Mutating a minibinder against a PemK/MazF family toxin

The target was a PemK/MazF family toxin from a type II toxin-antitoxin system of Eubacteriales. Its binding site combined a partly aromatic helix near the C terminus with the N-terminal loop and another helix nearby.

Target sequence: MIMIEQGDMLRVGGIQYPVIVVSNNFFNQSGKVIACPIVKNAIEGPLHIKLKDSSVEGIVLCEQVKYLDLKARHYSKLTSTHYFDIMDISDAVMAIFDYQQL

Starting minibinder, 78 residues: SEREEIQAAEREVDRLLDLAYDDGEYFGKALAVLEAVMQTSNFKSSKRKRSFVQYMLSKVETGYLGYQERQREKERNQ

Predicted complex (target, then binder):
């Protein structure tokens, strides 16, 4: 069985853009993931994270979270990013829920 | 810099986990790298180092579980 990890970038059947897995490895063991789209261009914003530590270029749309059942879908792994991209993406997703004073 | 320390440790653990695919002794070496990060003077005050270590420990654990399953399969086929 293929082990999908946080930071993995996937092509998923029925989805026109690649996604990055943002859920942690404990969550991912179920075969279900939370993922966000990767696009080539996006308006700048705090929830749009440019990948800086990956061979695949792109911008992660952290507000467009998706629940995906990978047992029920065809998918292929493209590559993975590294900790600092994962950290920036995770911080952006968590910020959706936080009430913070600027 | 802390960023350079984290990036270097990530590269080394990833390298050791690649080696650990065929040789389980490398999991202990990967854990030793993370232990060294935990012994740095700013570890207790650095949320980034603590989060980094948790992330890498999850990768080591996932790799080890996969290694154990492959070893059980080899034993069944002997």
């Amino acid at each position: 069985m293929i082990m999908i990890e946080q930071g993995d970038m996937l092509r998923v059947g029925g989805i026109q853009y690649p996604v990055i897995v943002v859920s942690n490895n404990f969550f991912n063991q179920s075969g279900k993931v939370i993922a966000c789209p990767i696009v080539k261009n996006a308006i700048e914003g705090p929830l749009h994270i440019k990948l800086k530590d990956s061979s695949v270029e792109g911008i992660v749309l952290c507000e467009q979270v998706k629940y995906l059942d990978l047992k029920a879908r065809h998918y292929s792994k493209l590559t993975s990013t590294h900790y600092f991209d994962i950290m920036d993406i995770s911080d952006a997703v968590m910020a959706i829920f936080d009430y913070q004073q600027l | 810099s802390e960023r350079e320390e984290i990036q270097a440790a990530e590269r080394e653990v990833d390298r050791l986990l690649d080696l650990a695919y065929d040789d389980g002794e490398y999991f202990g070496k990967a854990l030793a790298v993370l232990e060294a990060v935990m012994q740095t003077s700013n570890f207790k005050s650095s949320k980034r180092k603590r989060s980094f270590v948790q992330y890498m420990l999850s990768k080591v654990e996932t790799g080890y579980l996969g290694y154990q399953e492959r070893q059980r399969e080899k034993e069944r086929n002997q």

All structures and outcomes here came from a structure prediction model, not from measurement, and real binding may differ.

At the start, the binder's first helix laid Arg3, Ile6 and Gln7 against target Phe84, while Ile6 and Glu10 met target Tyr83. From the third helix, Arg48, Ser51, Phe52 and Tyr55 gathered around the same tyrosine. Further along, Ser58 reached target Asn25 and Thr62 touched target Met3. Each step was made on the best design so far, called the parent sequence, and compared with it.

The first step, R3I+R48M, made predicted binding much weaker. Both binder arginines had rested on target Phe84, and Arg48 had also contacted Tyr83 and Met87. The variant could not be placed reliably on the target, so its contacts offered no explanation, and the starting design remained the parent sequence.

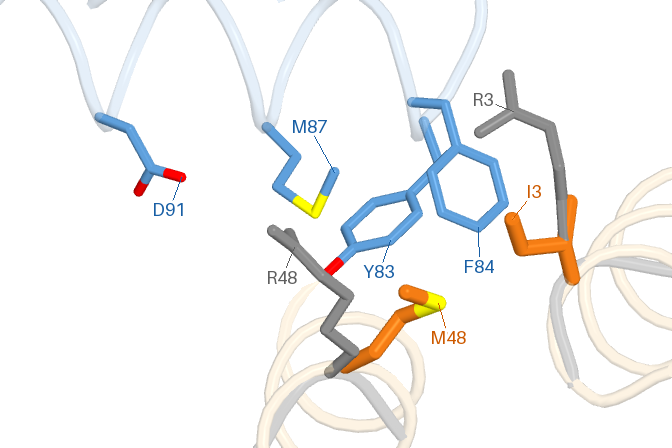
R3I+R48M laid onto the earlier design's pose near target Tyr83, Phe84 and Met87, with old side chains gray, new ones orange and target residues blue. These views use one predicted model apiece and draw its polar contacts as dashes; some don't hold up in repeat predictions, and the text doesn't count them.

With M38K+G63R, the binder was predicted to bind much more tightly. Gly63, in its third helix, had made no lasting contact, whereas Arg63 lay against target Glu5 and formed a salt bridge with it. That pairing plausibly outweighed the nearby positive charge of target Lys77 and the loss of binder Arg48's contact with Met87. Position 38, in the second helix, had no stable contact before or after, though an indirect contribution could not be excluded. Both mutations entered the parent sequence.

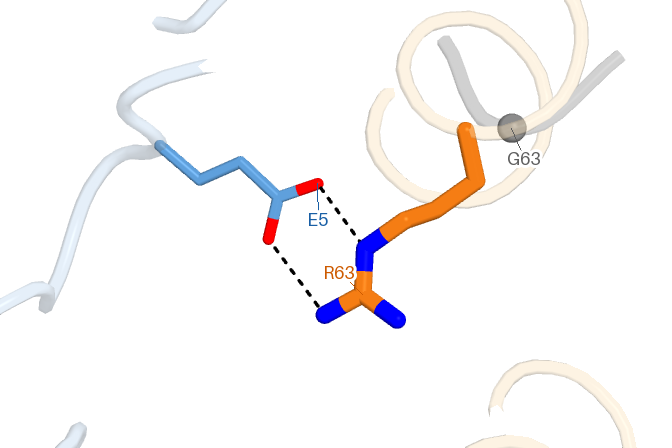
G63R beside target Glu5.

E10D+F52W was expected to give a much weaker binder and was dropped. Binder Glu10 had leaned on target His82 and Tyr83 and hydrogen-bonded to the Tyr83 backbone. Aspartate, with the same charge but one carbon less, only grazed those residues. Trp52 kept the contacts of Phe52, which suggested lost reach at position 10 as the cause, although the larger ring may also have mattered.

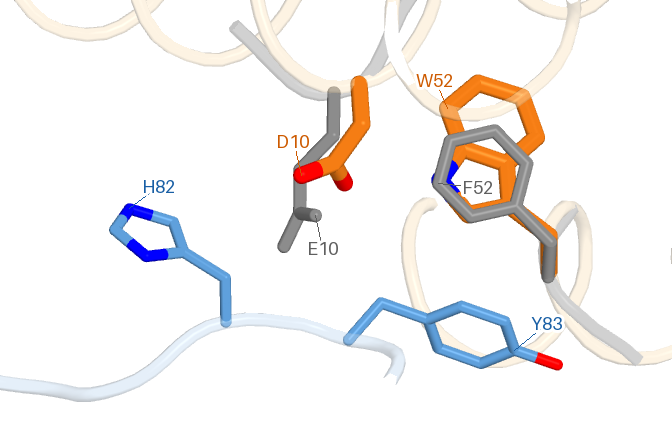
E10D+F52W with target His82 and Tyr83.

Predicted binding was weaker after S51T+R63K, so the parent sequence stood. Binder Thr51 touched target Tyr83 without the hydrogen bond that serine had made, while Lys63 preserved the salt bridge to target Glu5. Binder Thr62 also left target Met3, and Leu65 met target Met1. Even these conservative mutations altered the interface, and either could have carried the cost.

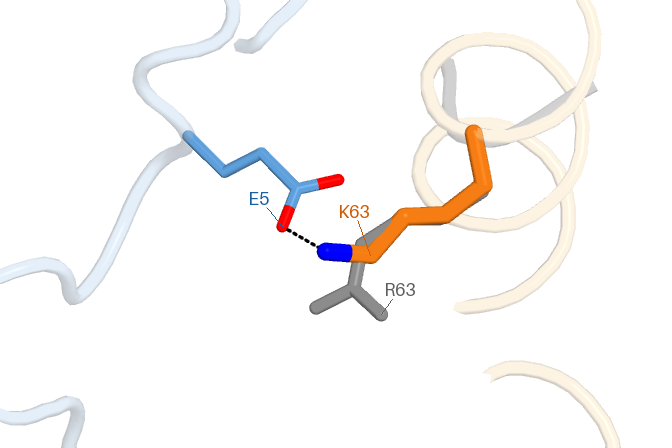
R63K next to target Glu5.

The next step, Q7F+E10Y, was predicted to bind far more weakly and was discarded. It put aromatic rings in the first helix where Gln7 had touched target Phe84 and Glu10 had bonded to the Tyr83 backbone. No dependable complex emerged, but tyrosine would probably struggle to reproduce the glutamate's hydrogen bond geometry.

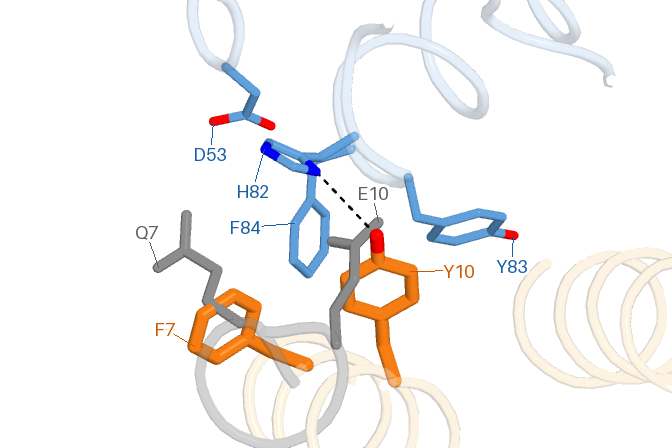
Q7F+E10Y among target Asp53, His82, Tyr83 and Phe84.

E10Q+R63Q made predicted binding much weaker and was not kept. The mutations removed the charges from binder Glu10, which had met the target Tyr83 backbone, and Arg63, which had paired with target Glu5. Glutamine cannot form a salt bridge and accepts hydrogen bonds less strongly than a carboxylate. That was only a possible explanation, because the variant's placement was uncertain.

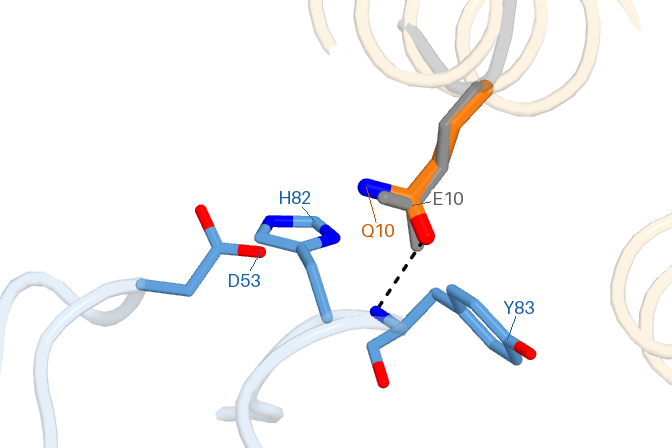
E10Q near target Asp53, His82 and Tyr83.

The variant S58A+T62K was expected to be a far weaker binder and was set aside. Without a hydroxyl, binder Ala58 lost the hydrogen bond to target Asn25. Thr62 had touched target Met3 and Glu5, whereas Lys62 touched Met3 and Asn25 and bonded to the Ile4 backbone. The new bond apparently did not make up for what was lost, or the long lysine was itself a poor fit.

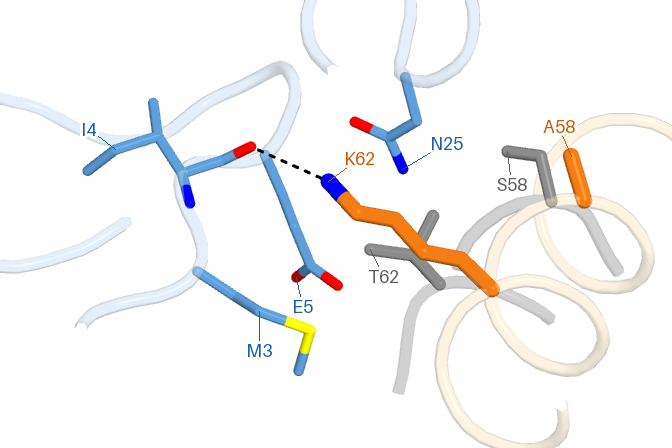
S58A+T62K with target Met3, Ile4, Glu5 and Asn25.

After F52L+L65R, the binder was predicted to bind more weakly, and neither mutation was retained. Leu52 still lay against target Tyr83 and bonded to it through the binder's backbone. Arg65 gained a hydrogen bond to target Gln29, which leucine had only brushed, but binder Arg48 came away from Phe84. Leucine may have matched the tyrosine less well than a phenyl ring did.

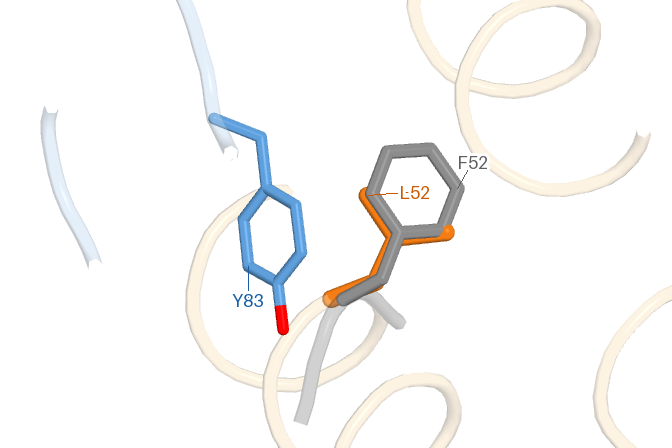
F52L beside target Tyr83.

R3Y+R48L gave weaker predicted binding and left the parent sequence in place. Binder Tyr3 stayed on target Phe84, and Leu48 touched Tyr83, Phe84 and Met87, but its backbone no longer bonded to Tyr83. Binder Glu10 also now sat near target Asp53, another negative charge. One reading was that the arginines' positive charge had eased that encounter.

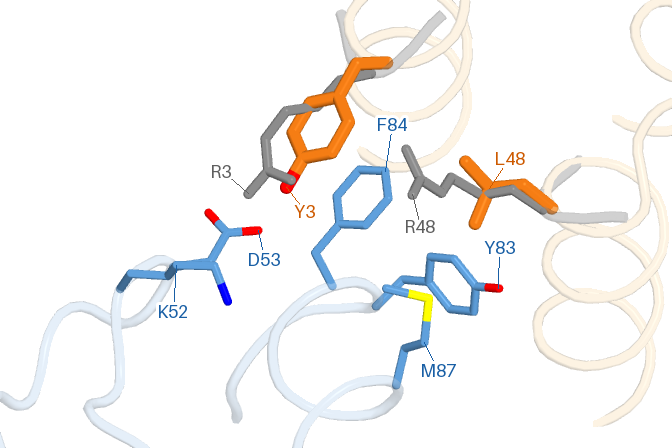
R3Y+R48L among target Asp53, Tyr83, Phe84 and Met87.

With R3S+E69K, the design was expected to be a weaker binder, and it too was dropped. Ser3 still touched target Phe84, and Lys69, late in the third helix, touched target Met1 as glutamate had. Binder Glu10 again lay close to target Asp53, this time with Arg48 intact. That pointed toward Arg3 as the moderating charge, although the reversal at position 69 could have contributed to the outcome.

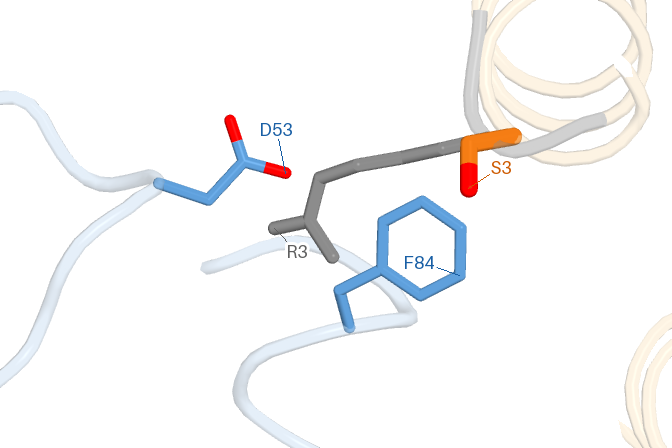
R3S near target Asp53 and Phe84.

I6M+S51E left predicted binding about the same, so the parent sequence was kept. Binder Met6 covered target Tyr83 and Phe84 as isoleucine had. Glu51 gave up serine's hydrogen bond and scarcely reached Tyr83, while binder Arg48 regained target Met87. The Ser51 bond therefore seemed dispensable, or at least replaceable by packing elsewhere.

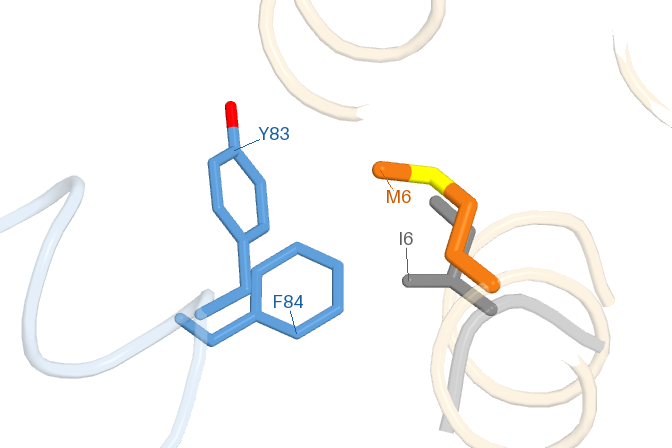
I6M with target Tyr83 and Phe84.

For E10R+T62I, predicted binding was far weaker, and the pair was rejected. Isoleucine removed a hydroxyl where binder Thr62 had met target Met3 and Glu5, and arginine reversed the charge facing the Tyr83 backbone. The complex was too uncertain for contacts to be read, but replacing a hydrogen bond acceptor with a donor at position 10 was a likely problem.

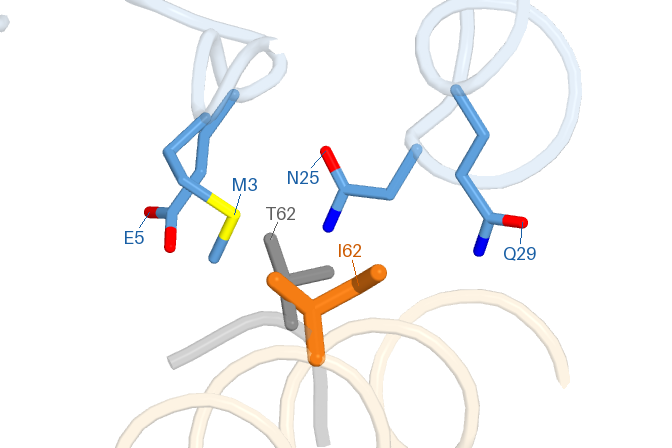
T62I among target Met3, Glu5, Asn25 and Gln29.

The step R48Q+Y55H was predicted to bind about as tightly as the parent sequence and was not adopted. Binder Gln48 kept the backbone bond to target Tyr83 and the contact with Phe84, and added packing and a side-chain hydrogen bond to Tyr83. His55 lay on target Tyr83 and Ile86, just as tyrosine had. A positive charge at position 48 thus appeared unnecessary.

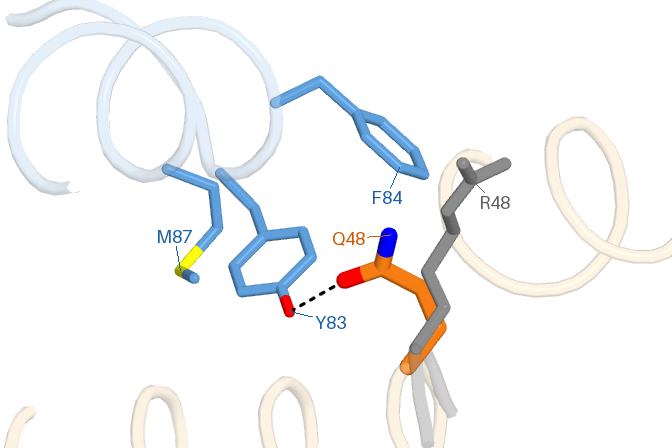
R48Q beside target Tyr83, Phe84 and Met87.

E10T+Y55H was expected to produce a much weaker binder and went no further. No trustworthy arrangement showed what became of Glu10's contacts with target His82 and Tyr83, or Tyr55's with Tyr83 and Ile86. Since His55 had been tolerated in the previous step, suspicion fell on Thr10, which is short and uncharged.

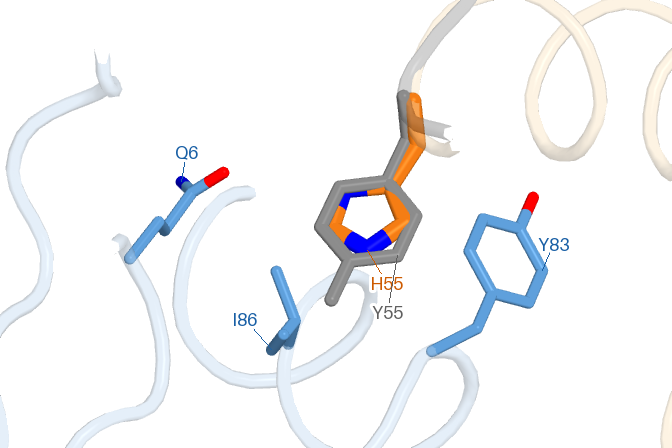
Y55H near target Gln6, Tyr83 and Ile86.

With Y55F+G66F, predicted binding was stronger. Binder Phe55 held the same contacts with target Tyr83 and Ile86, suggesting that the tyrosine hydroxyl had added little. Gly66 had hardly reached target Met3, but Phe66 spread across Met1, Ile2 and Met3. Binder Arg63 also picked up Met3, while Thr62 left Glu5. Covering the hydrophobic N-terminal loop was the likelier source of the gain, though neither mutation was tested alone. Both joined the parent sequence.

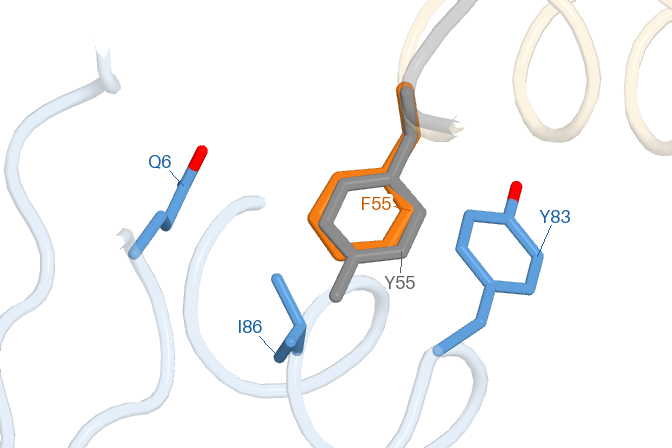
Y55F near target Gln6, Tyr83 and Ile86.

S58H+F66L was predicted to bind more weakly and was not carried forward. Binder Leu66 retained target Met3 but lost Met1 and Ile2, and His58 exchanged the Asn25 hydrogen bond for contact with target Phe26. Binder Glu61 and Thr62 also met Phe26, Thr62 reached Asn25, and the Arg48 backbone lost its bond to Tyr83. The third helix seemed to have shifted, with new contacts that did not repay the old ones.

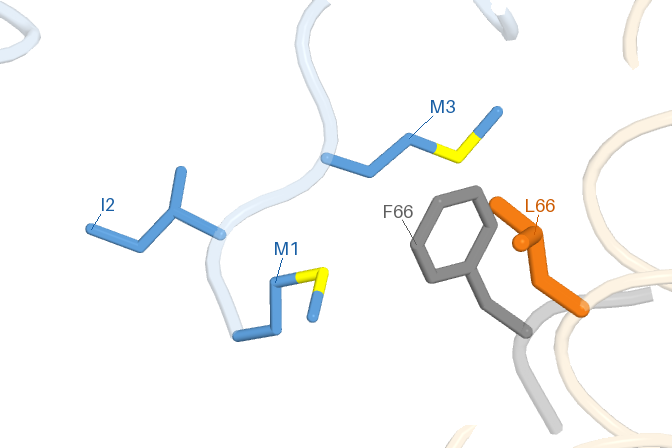
F66L with target Met1, Ile2 and Met3.

R63D+L65V led to much weaker predicted binding, and the parent sequence stayed. Binder Asp63 still touched target Met3, but it set a negative charge beside Glu5 where arginine had formed a salt bridge. Val65 lost only a marginal contact with target Gln29. Turning attraction into repulsion at position 63 was therefore the more probable cause.

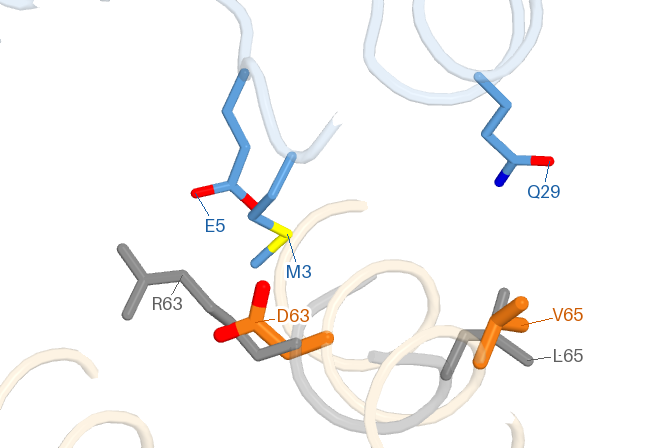
R63D+L65V among target Met3, Glu5 and Gln29.

The pair R3A+R48Q was expected to make a weaker binder and was left out. Binder Ala3 remained on target Phe84, and Gln48 again added a hydrogen bond to Tyr83, though it lacked arginine's contact with Met87. Once more, binder Glu10 came near target Asp53. Because Gln48 had been tolerated earlier, losing Arg3 looked the more costly change.

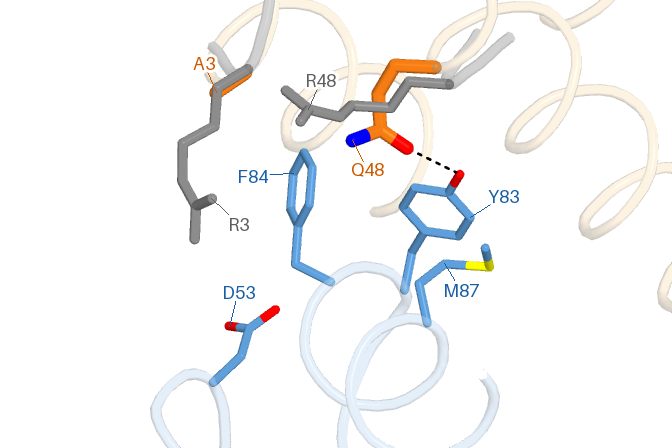
R3A+R48Q with target Asp53, Tyr83, Phe84 and Met87.

After I6V+F52D, the design was predicted to bind far more weakly and was discarded. Binder Ile6 and Phe52 had both pressed against target Tyr83, with Ile6 also on Phe84. The variant found no reliable position on the target. Shortening one side chain and turning the other into a small acid probably dismantled the hydrophobic seat for the tyrosine.

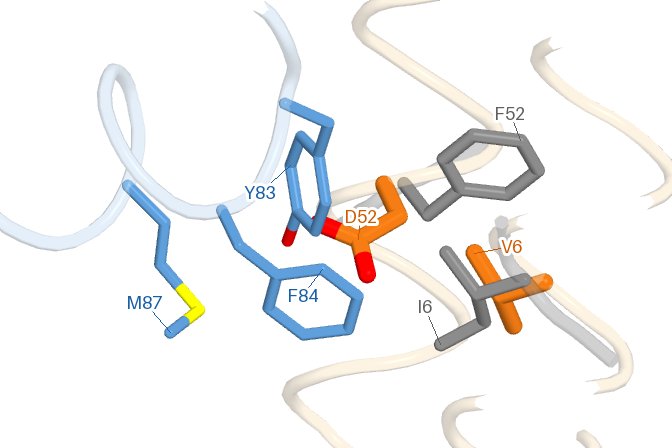
I6V+F52D laid onto the earlier design's pose beside target Tyr83, Phe84 and Met87.

The best design overall carried M38K+Y55F+G63R+G66F. It was predicted to bind much more tightly than the starting design, and its interface was modelled with confidence.

Final sequence: SEREEIQAAEREVDRLLDLAYDDGEYFGKALAVLEAVKQTSNFKSSKRKRSFVQFMLSKVETRYLFYQERQREKERNQ

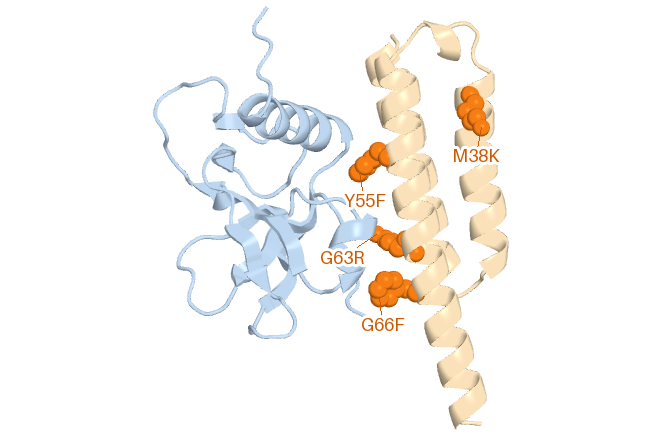
The whole final complex, with the target pale blue, the binder pale orange and the side chains that differ from the start as orange spheres.

The predictions favored a binder that enclosed target Tyr83 and Phe84, using a hydrophobic side chain such as isoleucine or methionine at position 6, phenylalanine at 52 and a ring at 55. They consistently preferred glutamate at 10, reaching the Tyr83 backbone, and arginine at 3, which lay on Phe84 and may have offset target Asp53. Binder positions 48 and 51 appeared more accommodating, although only some replacements were tolerated.

At the other end of the site, the predictions favored serine at binder position 58 for target Asn25, arginine at 63 for Glu5, and a large aromatic side chain at 66 for Met1, Ile2 and Met3. Since mutations came in pairs, these assignments remained inferences. The changes to avoid were shortening, neutralizing or reversing Glu10, removing Arg3, placing an acid at 52 or 63, and giving up the Asn25 hydrogen bond or the coverage of the N-terminal loop for new contacts nearby.